Mutating an antibody Fv against a cyanobacterial DUF952 protein

The target is a DUF952 domain-containing protein from Cyanophyceae, or possibly one domain of it.

Target sequence: MLFHIVESTNWAAAKERGMYEPDSLAAEGFIHLSKEQQVSGTVERFYKGRSDLVILEIDPKLLQASLCYDQVPGHGVFPHLYGPLNLEAVVRVWTIDSFFDSLNQHK

Starting Fv, with each chain numbered sequentially: VH: QVQLQQSGAELVKPGASVKLSCKASGYTFTKYAINWVRQRPEQGLEWIGWIAPDDGFTQYNEKFKGKATLTTDTSSSTAYMQLSRLTSEDSAVYFCARFVVLGEDDYWGQGTLVTVSA VL: DIVMTQSPATLSVTPGDRVSLSCRASQSIINHLHWYQQKSHESPRLLIKYASTLDSGIPSRFSGSGSGSDFTLSINSVEPEDVGVYYCQNTKGSPTTFGAGTKLELK

This is the structural model for those sequences.
Amino acid sequence: MLFHIVESTNWAAAKERGMYEPDSLAAEGFIHLSKEQQVSGTVERFYKGRSDLVILEIDPKLLQASLCYDQVPGHGVFPHLYGPLNLEAVVRVWTIDSFFDSLNQHK
Amino acid sequence: QVQLQQSGAELVKPGASVKLSCKASGYTFTKYAINWVRQRPEQGLEWIGWIAPDDGFTQYNEKFKGKATLTTDTSSSTAYMQLSRLTSEDSAVYFCARFVVLGEDDYWGQGTLVTVSA
Amino acid sequence: DIVMTQSPATLSVTPGDRVSLSCRASQSIINHLHWYQQKSHESPRLLIKYASTLDSGIPSRFSGSGSGSDFTLSINSVEPEDVGVYYCQNTKGSPTTFGAGTKLELK
């Protein structure tokens, strides 16, 4: 499973539109995703102290846009989605706390 | 500085397996993918696959699925490639590499010669 | 898979010649194209990165051009030490692929 961190208001808007197209897609050409082990680092780098976020759990087999794994200099290899995120691929939505509680319970 | 040091030459019999190593130094090993490339005698470069050392995620060239298995040991900053069921077609030099990314250079190991001989 | 087609397969030259080596991708790779030189019994040596950026320490007689799917490596005055095989490499997406190479040899 892959993961994406998004503001809860932006996710709500995407559900109403039927497709998720964040500003980063226009600006960078892709949507940044995370492998499970990368989520905590992404939260620390970009979303520290935020409480207005959800984590989308994504089944890569259901993605319509092209998925590539790109080396991010100094940070590892990350999944990047080169196009809009189709909502059928989102299989679960987590709060930040519920996501990390789930990881601790499965240790 | 960044260095990828590969294990020494291997002489093996058909049907055997071999495990090649690639020891990284001079950078944070878990932050960069390690790629493997085959070069058979008098032939071009063939990409085998890559591994992300932080979680062991791999992608393989379809041609090498079932032939090559990529692993890492993060405690020793070493990447491994196991080649199984060797035939004479597997005789080659095998490279490990950290491929170029924007704003940075590439780095290649010196290559490991594998010779499969009856 | 993105197929990289290099031409010509062999190029016989005289020192001082201006030469061009072609690399074509089967679909756009934007500028994720790199050129390597390989001499006998050596590891590949990076010449050009991201289509047109000369790597440090590479002589200025080498240059790269092109974008999208058509790329060219140029040597404006061939020297005897330029003998070897030249490979293009695609690093956009998976799998990473190499062209079959162009052998540069002296007449």
């Amino acid at each position: 499973m892959l993961f994406h961190i998004v503001e809860s208001t932006n996710w709500a808007a995407a559900k109403e539109r039927g497709m998720y197209e964040p500003d980063s897609l226009a600006a960078e050409g892709f949507i940044h995703l995370s492998k499970e082990q990368q989520v905590s680092g992404t939260v620390e780098r970009f979303y520290k102290g935020r409480s207005d976020l959800v984590i989308l759990e994504i089944d890569p087999k259901l993605l319509q846009a092209s998925l590539c794994y790109d080396q991010v200099p100094g940070h590892g290899v990350f999944p990047h989605l080169y196009g809009p995120l189709n909502l059928e691929a989102v299989v679960r939505v987590w709060t930040i706390d519920s996501f990390f509680d789930s990881l601790n319970q499965h240790k | 500085q960044v260095q990828l040091q590969q294990s020494g030459a291997e002489l093996v019999k058909p049907g055997a397996s071999v495990k090649l190593s690639c020891k990284a130094s001079g950078y944070t090993f878990t932050k960069y993918a390690i790629n493997w490339v085959r070069q058979r005698p008098e032939q071009g470069l063939e990409w085998i696959g890559w591994i992300a050392p932080d979680d062991g995620f791999t992608q393989y060239n379809e041609k090498f699925k079932g032939k090559a298995t990529l692993t890492t040991d993060t405690s020793s900053s070493t990447a491994y490639m196991q080649l199984s069921r060797l035939t004479s077609e597997d005789s080659a030099v095998y490279f490990c590499a950290r491929f170029v990314v924007l704003g940075e250079d590439d780095y290649w190991g010196q290559g490991t010669l594998v010779t499969v001989s009856a | 898979d993105i197929v990289m087609t290099q031409s010509p397969a062999t190029l016989s030259v005289t020192p001082g010649d201006r030469v061009s080596l072609s690399c074509r991708a089967s679909q756009s790779i934007i500028n994720h194209l790199h050129w390597y030189q390989q001499k006998s019994h050596e590891s590949p040596r990076l010449l050009i990165k991201y289509a047109s950026t000369l790597d440090s320490g590479i002589p200025s007689r080498f240059s790269g051009s092109g974008s999208g799917s058509d790329f060219t490596l140029s040597i404006n005055s061939v020297e005897p030490e330029d003998v070897g095989v030249y490979y293009c490499q695609n690093t956009k997406g998976s799998p990473t692929t190499f062209g079959a190479g162009t052998k540069l040899e002296l007449k």

All structures and binding changes described here are computational predictions, and none has been checked by experiment.

The first variant, light Pro95→Glu, is predicted to be neutral. Neither residue at this CDR-L3 position makes a lasting contact with the target, so the new charge has no evident partner. Heavy Ala52 gains a contact with target Val77, to no clear advantage, and the starting design is kept.

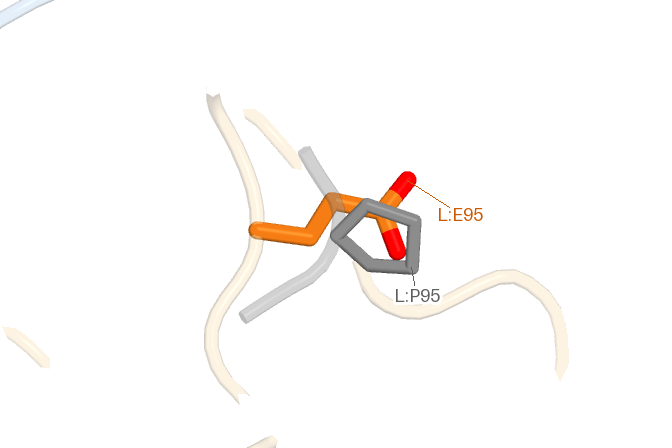
Light Pro95→Glu, with no target residue near enough to draw; close-ups show the old side chain in gray, the new one in orange and target residues in blue. Dashes in these pictures mark polar contacts in a single prediction; only those that persist from model to model count as bonds in the text.

Heavy Tyr32→Phe is predicted to impair binding severely. In CDR-H1, the tyrosine lies against target Gln71, Pro73 and Gly74 and hydrogen-bonds to the Gly74 backbone. Phenylalanine keeps the ring but lacks the hydroxyl, and the variant cannot be placed reliably on the target. This suggests that the hydrogen bond helps anchor the loop.

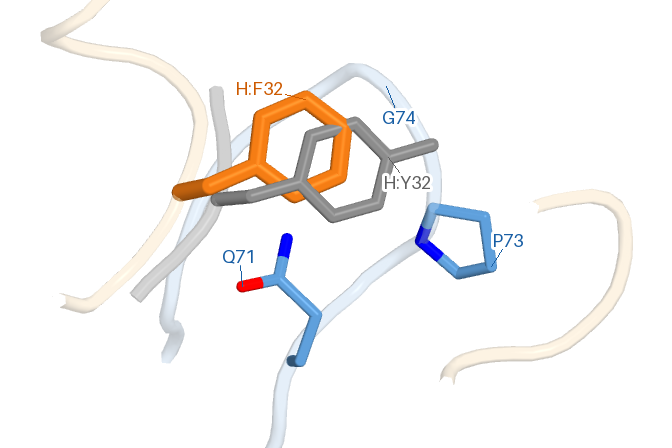
Heavy Tyr32→Phe beside target Gln71, Pro73 and Gly74.

Heavy Ala52→Phe scores far below the starting design. The small CDR-H2 alanine only grazes target Lys35, and with phenylalanine there is no dependable model of the complex. A plausible reading is that the site has too little room for a ring.

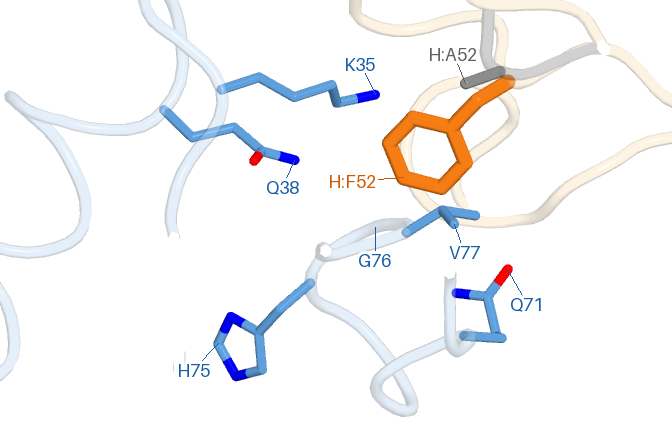
Heavy Ala52→Phe, laid onto the earlier design's pose, with target Lys35, Gln38, Gln71, His75, Gly76 and Val77.

Heavy Tyr32→Asp gives a much poorer predicted binder, again with an uncertain binding position. Aspartate is polar, but it is short and charged. It probably can neither cover target Pro73 as the ring does nor reproduce the hydrogen bond to Gly74.

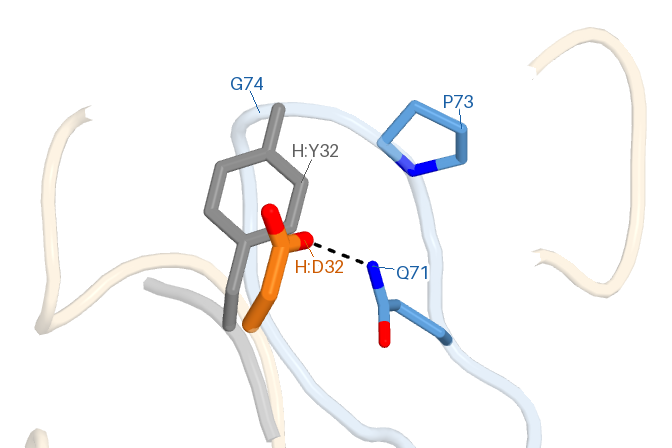
Heavy Tyr32→Asp with target Gln71, Pro73 and Gly74.

Heavy Glu104→Val, in CDR-H3, is predicted to be strongly deleterious. The glutamate merely brushes target Pro73 and Gly74, yet the valine variant finds no convincing fit. Such slight contacts do not explain the loss, although a β-branched hydrophobic residue might alter the shape of the loop.

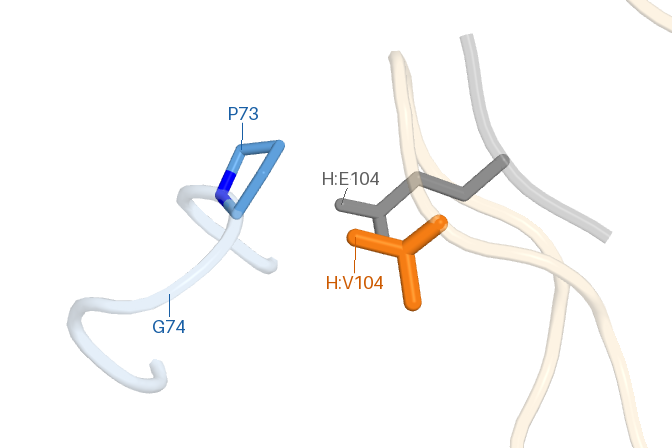
Heavy Glu104→Val near target Pro73 and Gly74.

With heavy Val101→Trp, the Fv scores far below the starting design. This CDR-H3 valine rests against target Gln71 and Pro73, the same residues that heavy Tyr32 touches. The tryptophan variant has no trustworthy bound arrangement, perhaps because the large indole crowds a spot that valine already fills.

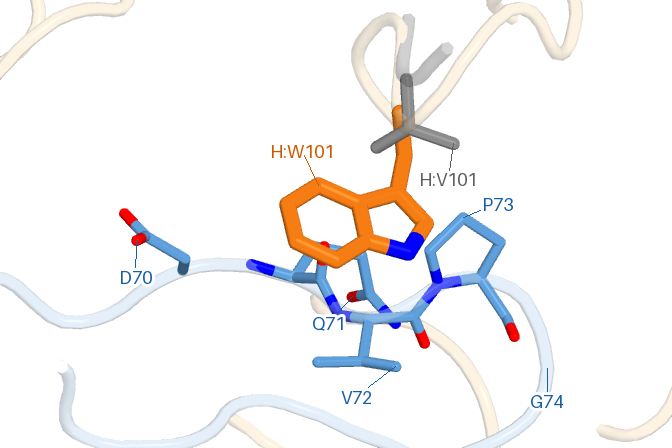
Heavy Val101→Trp, laid onto the earlier design's pose, with target Asp70, Gln71, Val72, Pro73 and Gly74.

Light His32→Arg is predicted to improve binding. The CDR-L1 histidine has no persistent contact with the target, whereas the longer arginine just reaches target Tyr82. Its reach and positive charge may suit this edge of the site, though so faint a contact is only a partial explanation. The mutation is carried forward, and this variant becomes the best design so far.

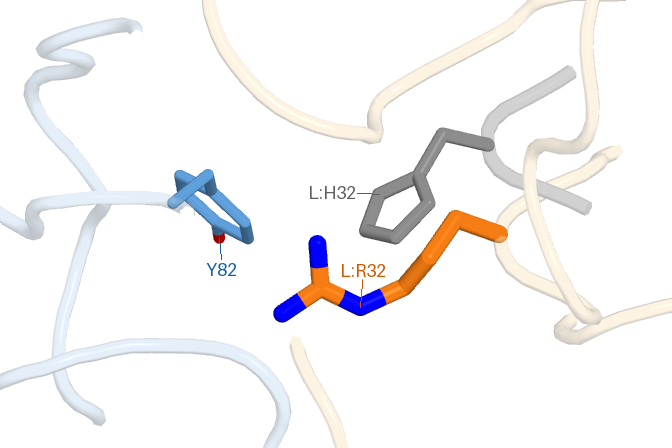
Light His32→Arg with target Tyr82.

Heavy Lys31→Gly + light Lys92→Phe yields a better predicted binder than the best design so far. In CDR-H1, glycine gives up the lysine's contacts with target Gly74 and His75 but retains the backbone hydrogen bonds to Gln71 and Gly76. In CDR-L3, where lysine only skimmed target Tyr82, phenylalanine settles against Ser66, Cys68 and Tyr82, an uncharged patch that should suit a ring. Heavy Asp55 also comes into contact with target Gln37. The variant cannot show how much each mutation contributes, and both are carried forward.

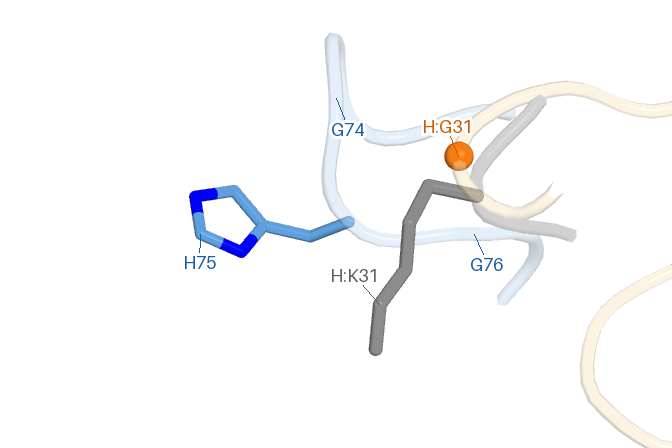
Heavy Lys31→Gly, one of the paired mutations, with target Gly74, His75 and Gly76.

Heavy Leu102→Asn + light Thr91→Val is predicted to impair binding greatly. Heavy position 102, in CDR-H3, makes only glancing contact with target Pro73 as either residue, and light position 91, in CDR-L3, has no regular target contact before or after. Elsewhere, heavy Asp55 loses a hydrogen bond to target Gln37. The effect may be indirect, through the packing of the loops, and cannot be assigned to either mutation. Both are discarded.

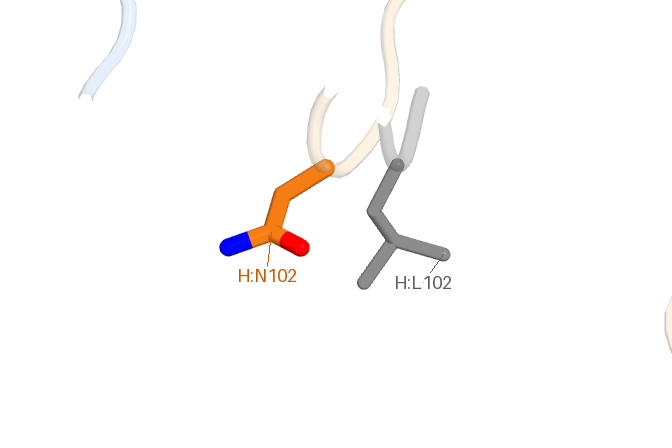
Heavy Leu102→Asn, one of the paired mutations, with no target residue near enough to draw.

Heavy Tyr32→Val scores far below the best design so far. The tyrosine's contacts with target Gln71, Pro73 and Gly74 give way to an ill-defined complex. Valine has neither the broad ring nor the hydroxyl, so hydrophobic character alone appears insufficient here.

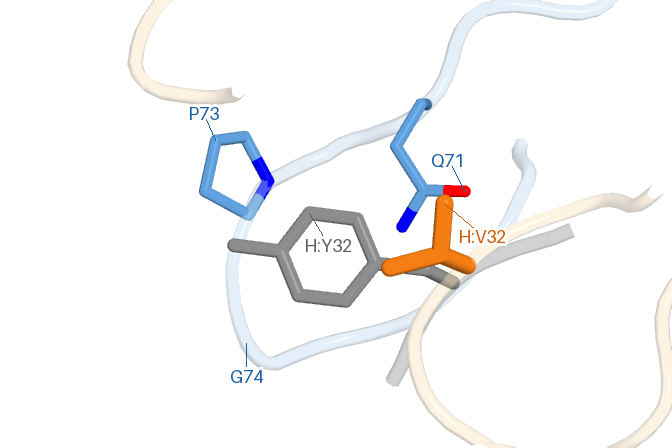
Heavy Tyr32→Val alongside target Gln71, Pro73 and Gly74.

Heavy Tyr32→Pro is predicted to be highly deleterious. Proline still touches target Gln71 but loses Pro73 and Gly74, and the neighboring heavy Gly31 loses its backbone hydrogen bonds to Gln71 and Gly76. The constrained proline backbone probably distorts CDR-H1, adding to the cost of removing the tyrosine.

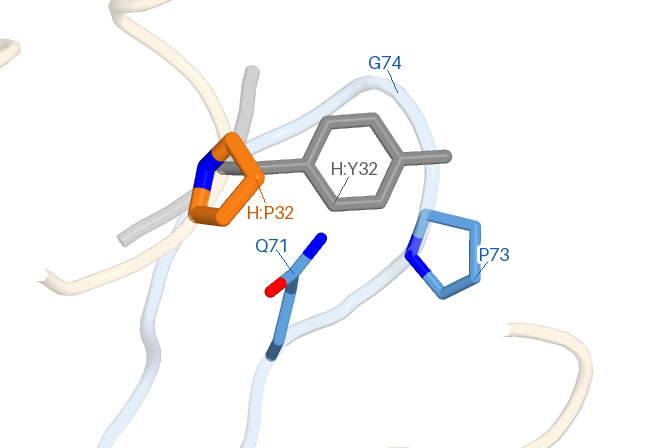
Heavy Tyr32→Pro with target Gln71, Pro73 and Gly74.

Heavy Gly31→Gln leaves predicted binding essentially unchanged. Glutamine preserves the backbone hydrogen bonds to target Gln71 and Gly76, and it also lies against Gly74 and hydrogen-bonds to that residue's backbone. Since these additions bring no clear gain, the position seems to work mainly through its main chain. Glycine stays.

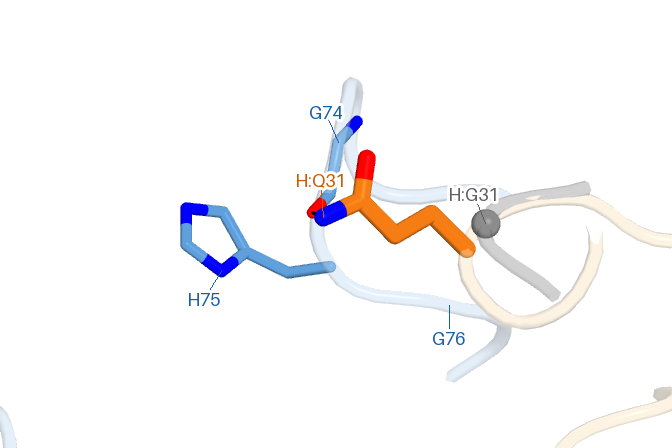
Heavy Gly31→Gln near target Gly74, His75 and Gly76.

Light Ile30→Leu scores about level with the best design so far. Both side chains sit against target Tyr82 from CDR-L1. They share the same size and hydrophobic character, and the contact appears indifferent to where the chain branches. Isoleucine is retained.

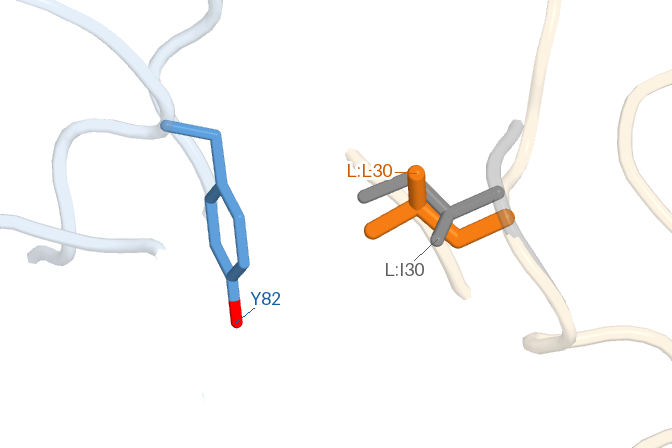
Light Ile30→Leu beside target Tyr82.

Light Phe92→Leu gives a poorer predicted binder. Leucine keeps the contact with target Tyr82 but no longer reaches Ser66 or Cys68, suggesting that the broader, flat ring covers this patch more fully. Phenylalanine stays. The comparison supports a role for it in the earlier paired gain, without establishing what heavy Lys31→Gly contributes.

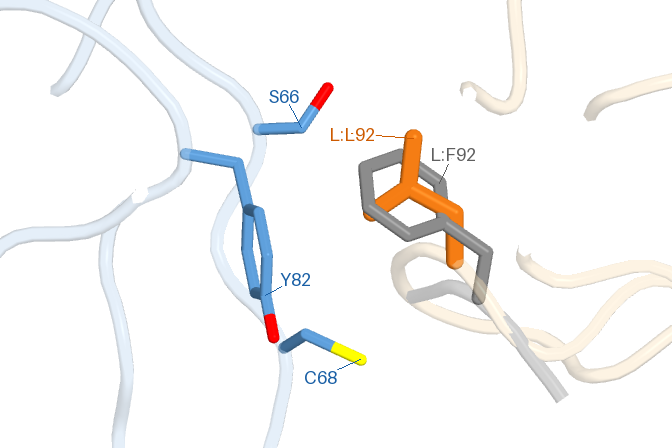
Light Phe92→Leu with target Ser66, Cys68 and Tyr82.

Heavy Phe57→Met is predicted to be beneficial. In CDR-H2, methionine lies against target Lys35 and Tyr69 just as phenylalanine does. Meanwhile heavy Gln59 loses contact with target Tyr69, and light Phe92 with target Ser66. The contacts therefore do not account for the gain, though a flexible side chain may fit this surface more comfortably than a rigid ring. The mutation is kept.

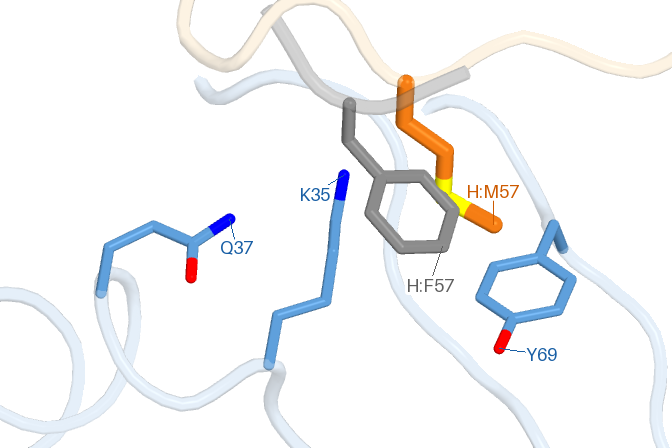
Heavy Phe57→Met with target Lys35, Gln37 and Tyr69.

This last variant is the best overall. It carries heavy Lys31→Gly + heavy Phe57→Met + light His32→Arg + light Lys92→Phe and is a far better predicted binder than the starting Fv, although confidence in its modelled interface is moderate.

Final Fv: VH: QVQLQQSGAELVKPGASVKLSCKASGYTFTGYAINWVRQRPEQGLEWIGWIAPDDGMTQYNEKFKGKATLTTDTSSSTAYMQLSRLTSEDSAVYFCARFVVLGEDDYWGQGTLVTVSA VL: DIVMTQSPATLSVTPGDRVSLSCRASQSIINRLHWYQQKSHESPRLLIKYASTLDSGIPSRFSGSGSGSDFTLSINSVEPEDVGVYYCQNTFGSPTTFGAGTKLELK

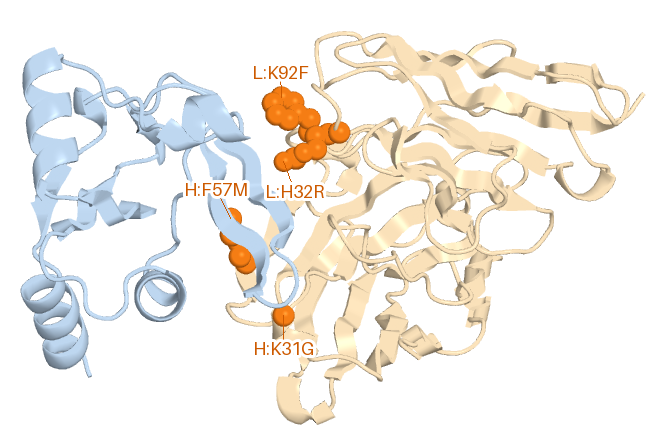
The whole final complex, with the target in pale blue, the binder in pale orange and side chains that differ from the start as orange spheres.

The predictions favor a binder that grips the target's strand and loop from Gln71 to Gly76. Heavy Tyr32 is central, supplying a ring against Gln71, Pro73 and Gly74 and a hydroxyl for the Gly74 backbone. Beside it, the main chain of heavy Gly31 and Ala33 hydrogen-bonds to Gln71, and that of Gly31 also to Gly76. Glycine and glutamine serve about equally at heavy position 31, while a compact valine suits heavy position 101.

Around this center, the models favor hydrophobic cover and complementary charge. Heavy Trp50 meets target Tyr69 and Val77, and heavy Met57 meets Lys35 and Tyr69. Heavy Asp55 forms a salt bridge with target Lys35 and a hydrogen bond with Gln37. The light chain surrounds target Tyr82 with isoleucine or leucine at position 30, an aromatic ring at position 92 that also reaches Cys68, and arginine at position 32. In the final model, this arginine hydrogen-bonds to Tyr82 and forms a salt bridge with target Asp70.

The predictions argue against replacing heavy Tyr32, even with phenylalanine, against bulky rings at heavy positions 52 and 101, and against trading light Phe92 for leucine. They also disfavor heavy Glu104→Val and the pair heavy Leu102→Asn + light Thr91→Val, so loop residues that hardly meet the target should not be assumed free to change.